Substitutions in an antibody Fv directed at HypC

The target was the hydrogenase maturation factor HypC: MCLAIPAEVTKLLPDEMAIVSIDGVSKEISVALIEDLAVGDYVIIHVGYALTKIDPEEARRTLELLRELSTEGQGAAS

The starting Fv, numbered sequentially along each chain, was: VH: EVQLVQSGAEVKKPGSSVKVSCKASGGTFRGVLVSWVRQAPGQGLEWMGGIFADVGLINYAQKFQGRVTITADESTSTAYMELSSLRSEDTAVYYCARASIGEKLLALDSWGQGTLVTVSS VL: NFMLTQPHSVSESPGKTVTISCTRSSGSRISRQIYWYQQRPGSAPTTVIYRGDNRPSGVPDRFSGSIDSSSNSASLTISGLKTEDEADYYCQSIDSSHIAFVFGGGTKLTVL

Predicted structure:
């Protein structure tokens, strides 16, 4: 039912939080599960949490597939 | 409270496979990791792998990669673990355990009763 | 990948305090993703500490957890030991680069 969405970390915040970008849209999420996170890293997001870091190339491919799915006249996924 | 009920004990021959089921009652798989953890007699806990069924994310421990298959059926709230090419050292109690994302951040806070799998010739 | 090392056994008298260590192998830093489980004989494990120092409801406040970054270790401390605390205790962490759970080898606590 839910999609696991790749996002890029754009800012680290206090209290195990971060700002990520999902296809240009910023969102605050919890990074409490992730070790050694840095700005520019890519993560998989589920239910408001970053679950794991992923390879930037894999993230790019996944985001490209998600854009293709939304081109049927639907808005950008957030 | 979510309860996890596992399939019954099994006796298997070396070289065969076993598939253990784990049914969750009273809950959904949204934001839930189901892990499989085994414990050989007199030994410690060993993580085998886990699944987020709602997003299809599956991870295996490197030791079991290629021999373990973890699946889930969201419609029946049941997870499965299949271990192939069984050897005598695979004799263990196999647990499923549930963790939800949230306040406890993947603590394994519900455990099945365990399934004894005995591998002997 | 990292390993978590625990003492094989510890023992202490009722009413006293025991500390069980959990040391993460060198080459990576311990995080607050540290969980402690109690397993009594014949039973499945139960959570006594999550995220380094948090107690689930129903766990007595004589159980506490801590993280010491300088020794790259976590500790479970049980004060006011009771005979019912006799059990195996496991620490566990998460390798977030791959979402892999890592268990320590376990510690047998004997209350004499």
């Amino acid at each position: 039912m839910c999609l696991a969405i790749p996002a890029e970390v754009t800012k680290l915040l206090p209290d195990e939080m971060a700002i990520v970008s999902i296809d240009g849209v910023s969102k605050e999420i919890s990074v409490a599960l992730i070790e050694d996170l840095a700005v520019g890293d890519y993560v998989i997001i589920h239910v408001g949490y970053a679950l794991t870091k992923i390879d930037p190339e894999e993230a790019r491919r996944t985001l490209e597939l998600l854009r293709e799915l939304s081109t049927e006249g639907q808005g950008a996924a957030s | 409270e979510v309860q996890l009920v596992q399939s019954g004990a099994e006796v298997k021959k070396p070289g065969s496979s076993v598939k253990v089921s784990c049914k969750a009652s009273g809950g959904t798989f949204r934001g839930v990791l189901v892990s499989w953890v085994r414990q050989a007699p007199g030994q410690g806990l060993e993580w085998m792998g886990g699944i987020f069924a709602d997003v299809g994310l599956i991870n295996y421990a490197q030791k079991f990669q290629g021999r373990v298959t973890i699946t889930a059926d969201e419609s029946t709230s049941t997870a499965y673990m299949e271990l192939s090419s069984l050897r005598s050292e695979d004799t263990a109690v196999y647990y499923c355990a549930r963790a939800s994302i949230g306040e406890k951040l993947l603590a394994l806070d519900s455990w099945g009763q365990g399934t004894l799998v005995t591998v002997s010739s | 990948n990292f390993m978590l090392t625990q003492p094989h056994s510890v023992s202490e008298s009722p009413g006293k305090t025991v500390t069980i260590s959990c040391t993460r192998s060198s080459g990576s830093r311990i995080s607050r993703q540290i969980y402690w489980y109690q397993q009594r004989p014949g039973s499945a494990p139960t959570t006594v500490i999550y995220r380094g120092d948090n107690r689930p409801s129903g766990v007595p406040d004589r159980f506490s957890g801590s993280i010491d970054s300088s020794s790259n270790s976590a500790s479970l401390t049980i004060s006011g030991l009771k005979t019912e605390d006799e059990a195996d205790y496991y620490c566990q962490s998460i390798d977030s680069s791959h979402i892999a759970f890592v268990f320590g080898g376990g510690t047998k606590l004997t209350v004499l």

All structures and effects described here were predicted by a model, and none was verified by experiment.

The first mutant combined VH V55F with VL Q33F and, according to the model, likely bound less well than the starting Fv, which remained the reference. VH Val55 had packed against HypC Cys2, Leu3, Ala4 and His46, while VL Gln33 had touched HypC Leu33 and hydrogen-bonded to the Ala32 backbone. The mutant could not be placed reliably; either ring may have crowded its site.

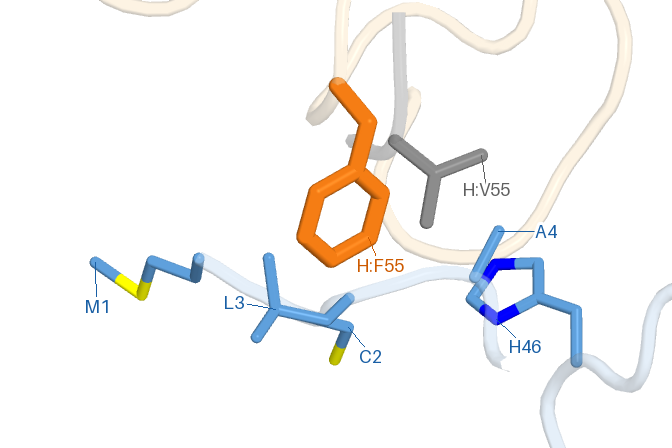
VH V55F laid onto the reference pose near HypC Cys2, Leu3, Ala4 and His46, with the old side chain gray, the new one orange and the target blue. Only one of the repeated predictions is pictured each time, with dashes for its possible hydrogen bonds; some don't hold up in repeat predictions, and the text doesn't count them.

VH V55I, in CDR-H2, was evaluated next, and the resulting Fv was predicted to bind more tightly. Isoleucine met the same HypC residues as valine, so its extra carbon probably filled the site better. VL Gln33 and Arg51 also gained hydrogen bonds to the backbone of HypC Leu33 and Ala32, respectively. This mutant became the reference.

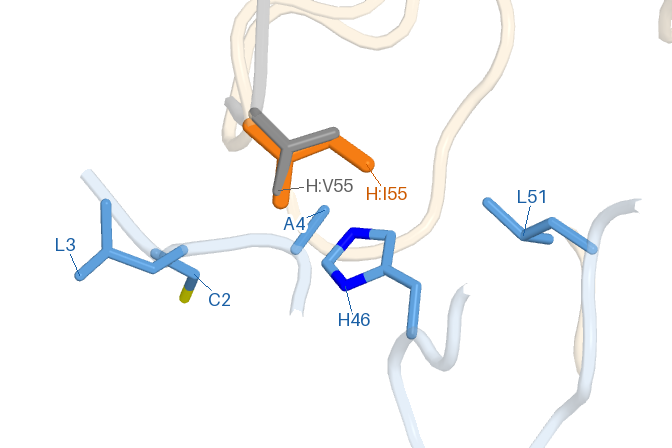
VH V55I beside HypC Cys2, Leu3, Ala4 and His46.

After VH I101L, in CDR-H3, the predicted affinity was higher. Leucine kept the contacts with HypC Val47, Tyr49 and Leu51 and reached His46, while the backbone of VH Gly102 gained a hydrogen bond to HypC Tyr49. Moving the side-chain branch outward apparently suited this largely hydrophobic surface, despite the loss of some VL contacts. The substitution was carried forward.

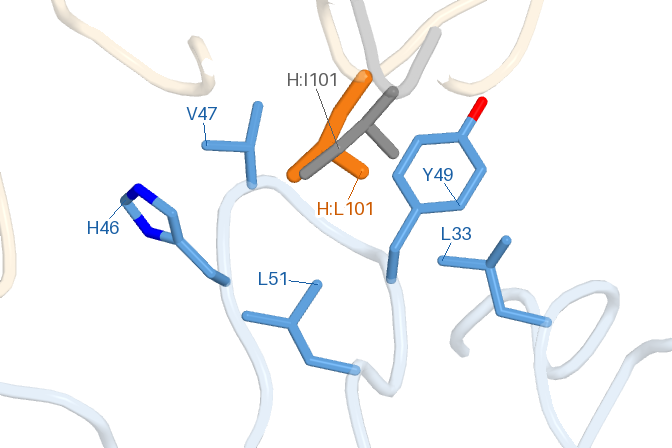
VH I101L beside HypC His46, Val47, Tyr49 and Leu51.

The model indicated that VL Q33W, in CDR-L1, likely diminished binding greatly. Glutamine had hydrogen-bonded to the backbone of HypC Ala32. The bulky indole may not have fitted against that loop, but no dependable structure emerged to show this. The reference was unchanged.

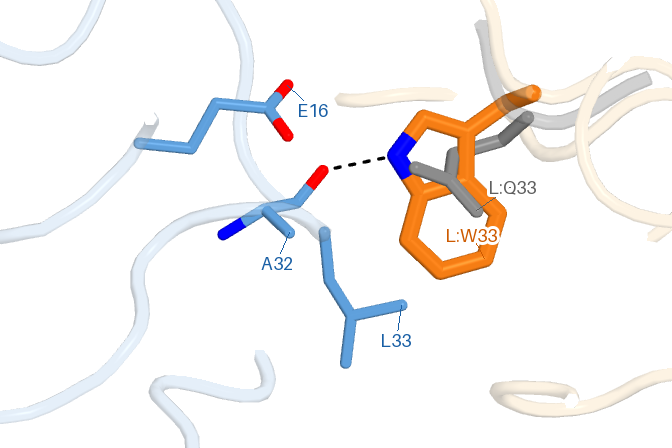
VL Q33W beside HypC Glu16, Ala32 and Leu33.

Evaluation of VH D54T, in CDR-H2, predicted a far looser binder than the reference. Aspartate had both packed against and hydrogen-bonded to HypC His46. Although the mutant's binding mode was uncertain, a neutral, branched threonine was presumably a poorer partner for the imidazole than a carboxylate. Aspartate was retained.

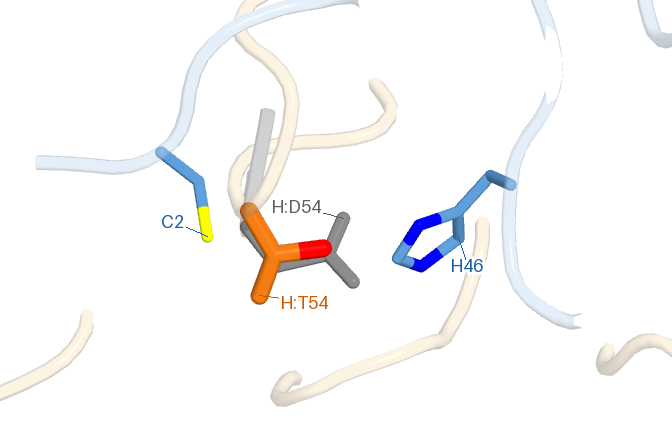
VH D54T beside HypC Cys2 and His46.

After VH L101T, the computed affinity was much lower. Leucine had rested on HypC His46, Val47, Tyr49 and Leu51. No trustworthy pose was obtained, but the shorter, polar threonine probably could not cover this patch as leucine or isoleucine had. Leucine stayed.

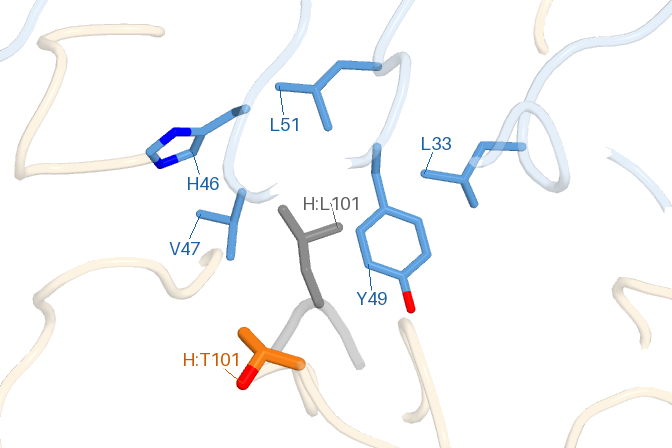
VH L101T laid onto the reference pose near HypC His46, Val47, Tyr49 and Leu51.

Judging by the model, VH R30I, in CDR-H1, likely had little effect on binding. Arginine had leaned on HypC Val47, which isoleucine only grazed, suggesting that this contact contributed little. The substitution was not adopted.

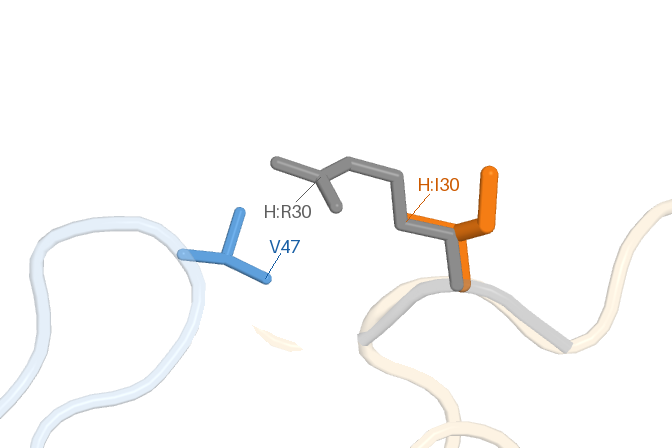
VH R30I beside HypC Val47.

VL R51V and VL I94Y were evaluated together, and the mutant was predicted to be a tighter binder. In CDR-L2, valine gave up the arginine's salt bridge to HypC Glu16 and made no lasting contact. In CDR-L3, where isoleucine had only brushed HypC Leu33 and Glu35, tyrosine packed against Leu33 and hydrogen-bonded to the Leu51 backbone. Several other contacts shifted, and this comparison alone could not divide the credit. Both substitutions entered the reference.

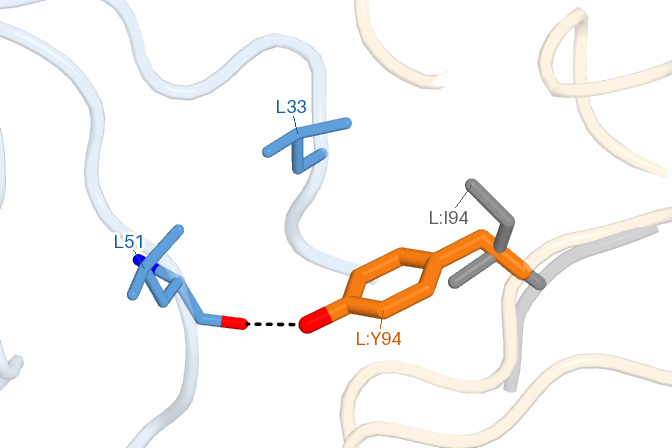
VL I94Y beside HypC Leu33 and Leu51.

After the reversion VL Y94I, the modelled affinity was lower. Isoleucine kept neither the packing against HypC Leu33 nor the bond to the Leu51 backbone, and hydrogen bonds gained elsewhere in VL apparently did not compensate. Because VL Val51 was still present, this mutant isolated the benefit of tyrosine, probably its ability to reach the target with both ring and hydroxyl. Tyrosine was kept.

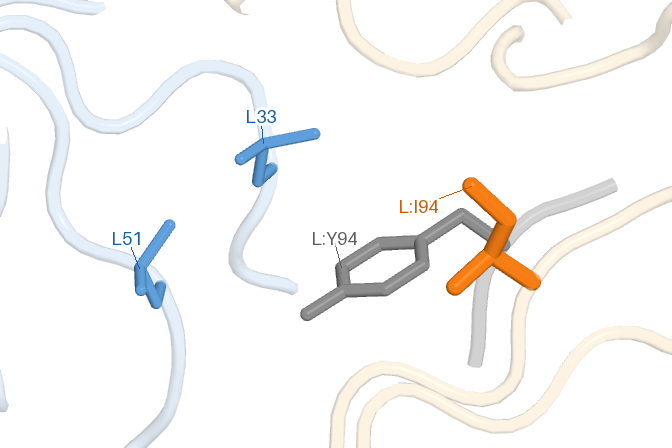
VL Y94I beside HypC Leu33 and Leu51.

In the model, VH I55M likely left binding about the same. Isoleucine in the reference touched HypC Cys2, Leu3 and His46, whereas methionine held only His46. The contacts did not explain why this loss was tolerated. The reference kept isoleucine.

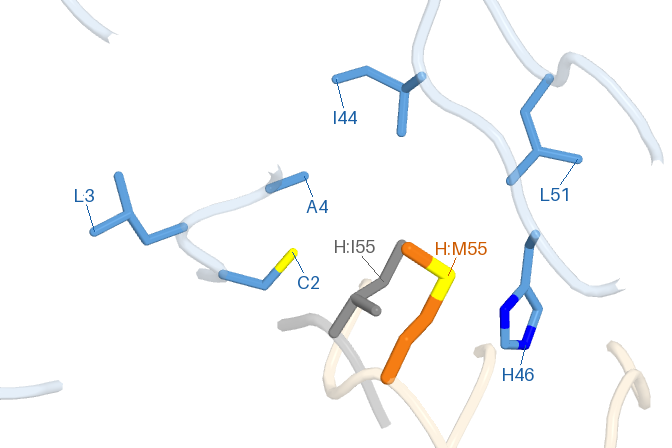
VH I55M beside HypC Cys2, Leu3, Ala4 and His46.

When VH G31L and VH E103L were assessed as a pair, the Fv was predicted to bind far more loosely. The CDR-H1 glycine had lightly touched HypC His46 and Val47, and the CDR-H3 glutamate had skimmed Tyr49. Neither leucine found a stable partner. VH Asp54 also lost its hydrogen bond to HypC His46, and VH Arg30 and Leu101 lost their packing against HypC Val47 and Leu51, respectively. One or both substitutions may have displaced the loops, and neither was kept.

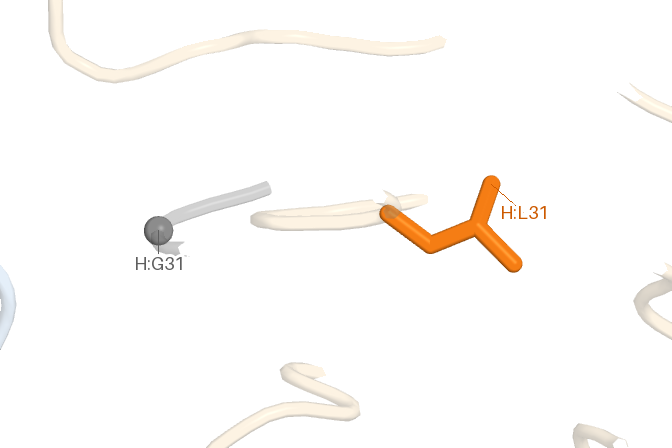
VH G31L, with the reference laid onto the mutant's pose and no HypC residue near enough to draw.

After VH R30S, the expected affinity was essentially unchanged. Serine lost the arginine's contact with HypC Val47, which, as with isoleucine, appeared dispensable. The reference stood.

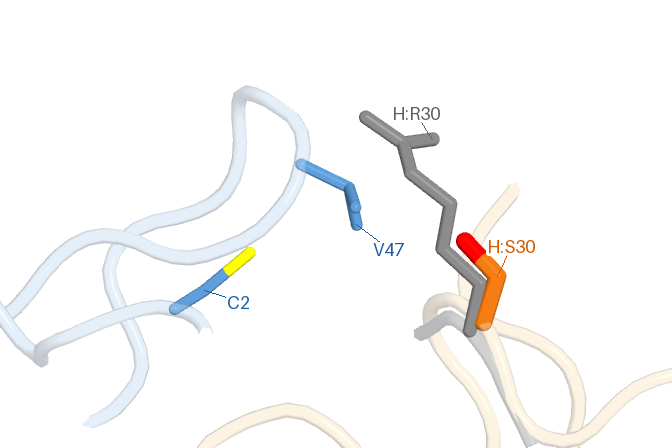
VH R30S with HypC Cys2 and Val47.

The model suggested that VH I55L likely made little difference to binding. Leucine still met HypC Cys2 and His46, and exchanged Leu3 for Ala4. Together with the methionine result, this implied that nonpolar side chains of about this size served equally well, whatever their branching. Isoleucine remained.

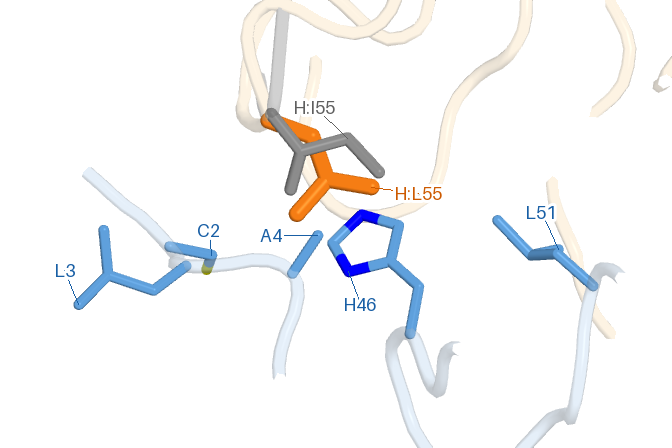
VH I55L beside HypC Cys2, Leu3, Ala4 and His46.

Evaluation of VH G102F, in CDR-H3, predicted a binder about as tight as the reference. The glycine's backbone hydrogen bond to HypC Tyr49 gave way to packing against Val47, while VH Arg30, Leu101 and Leu105 lost contact with HypC Val47, Leu51 and Ala32, respectively. Gains and losses may have cancelled, and glycine was retained.

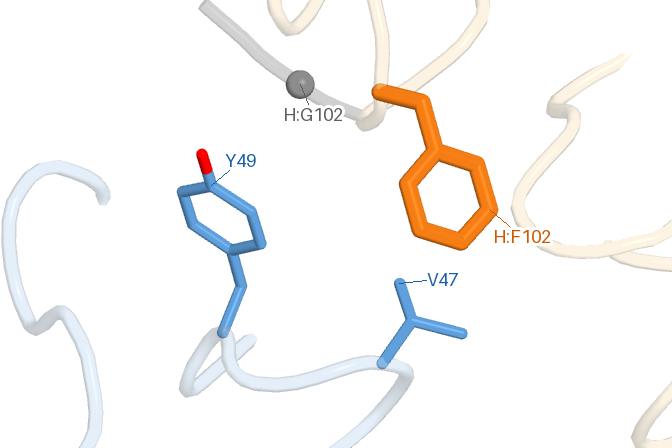
VH G102F beside HypC Val47 and Tyr49.

After VH F52H and VL Q33M together, the predicted affinity was far lower. The CDR-H2 phenylalanine had covered HypC His46 and Leu51, and the glutamine had engaged Ala32 and Leu33. The more polar histidine may have packed poorly, or methionine may have fitted the target loop badly, but the complex was too uncertain to interpret and neither substitution was tested alone. Both were set aside.

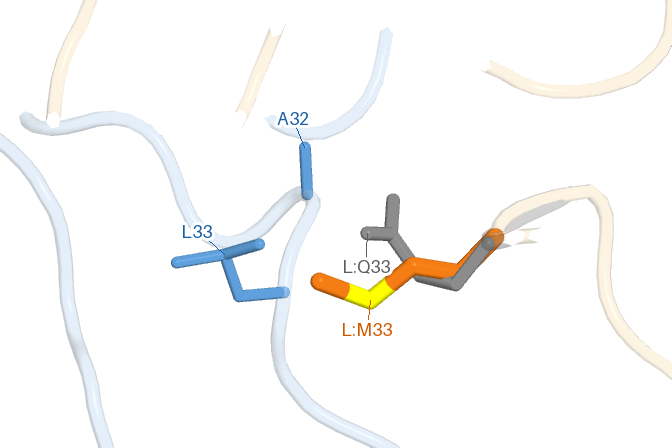
VL Q33M laid onto the reference pose near HypC Ala32 and Leu33.

According to the model, VH D54Y with VL Y94T likely weakened binding greatly. The aspartate had bonded to HypC His46 and, backbone to backbone, to Cys2, while the VL tyrosine had bridged HypC Leu33 and Leu51. No reliable arrangement emerged. Both positions had been sensitive to single substitutions, so either could have contributed, and the reference was kept.

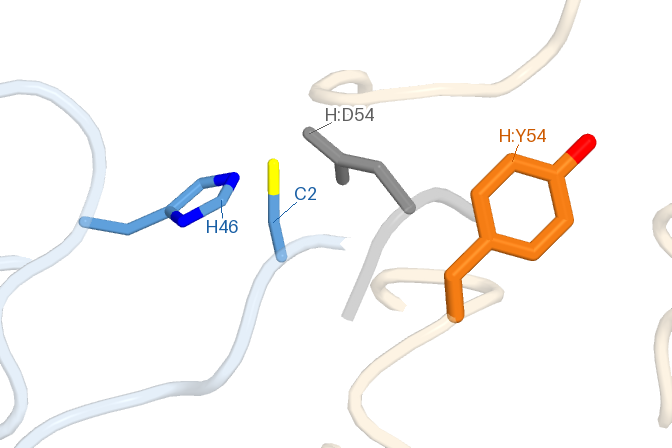
VH D54Y beside HypC Cys2 and His46.

VL Q33T was evaluated alone, and the mutant was predicted to bind about as tightly as the reference. Threonine kept the packing against HypC Leu33 but lost the hydrogen bond to the Ala32 backbone. Meanwhile VH Leu101 regained HypC His46, and VL Arg29 formed a salt bridge with HypC Asp36. The lost bond thus seemed replaceable, which pointed to bulk as the likelier problem with tryptophan. The substitution was not carried forward.

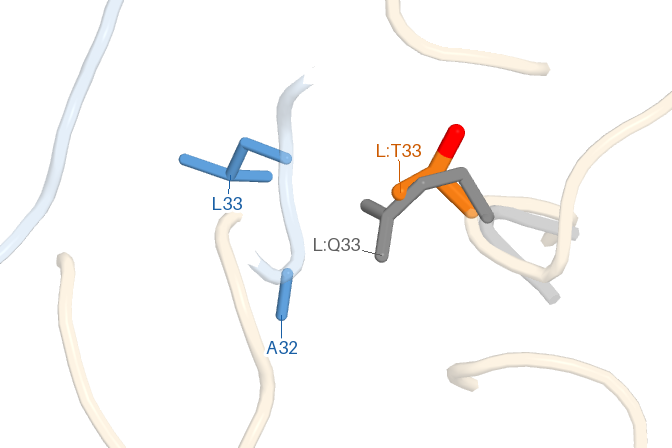
VL Q33T beside HypC Ala32 and Leu33.

The best design overall carried VH V55I and I101L with VL R51V and I94Y. It was predicted to bind far better than the starting Fv, although its interface was modelled with only moderate confidence.

Its sequence was: VH: EVQLVQSGAEVKKPGSSVKVSCKASGGTFRGVLVSWVRQAPGQGLEWMGGIFADIGLINYAQKFQGRVTITADESTSTAYMELSSLRSEDTAVYYCARASLGEKLLALDSWGQGTLVTVSS VL: NFMLTQPHSVSESPGKTVTISCTRSSGSRISRQIYWYQQRPGSAPTTVIYVGDNRPSGVPDRFSGSIDSSSNSASLTISGLKTEDEADYYCQSYDSSHIAFVFGGGTKLTVL

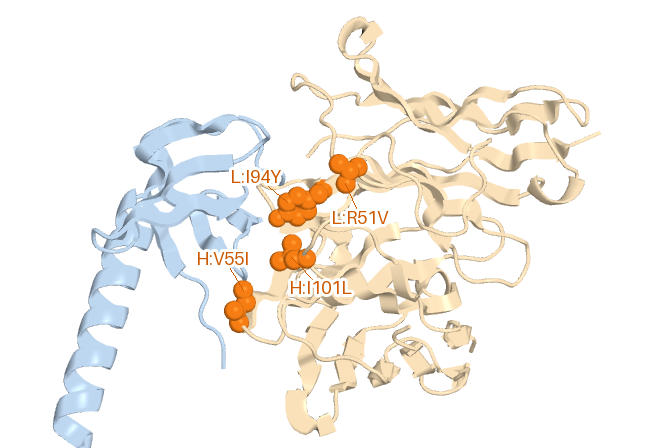
The final complex, with HypC pale blue, the Fv pale orange and the side chains that differ from the start as orange spheres.

Taken together, the predictions favored nonpolar packing supported by well-placed hydrogen bonds. At VH 101, leucine suited the patch of HypC Val47, Tyr49 and Leu51 better than isoleucine. At VH 55, isoleucine, leucine or methionine served beside HypC His46, with VH Asp54 as that histidine's polar partner. VL 94 favored a tyrosine spanning HypC Leu33 and the Leu51 backbone. VH Phe52, Leu105 and Leu106 added packing, but their individual worth was untested. VH 30 tolerated isoleucine or serine, VH 102 phenylalanine, and VL 33 threonine. The predictions argued against threonine at VH 54 or 101, tryptophan at VL 33, and paired leucines at VH 31 and 103.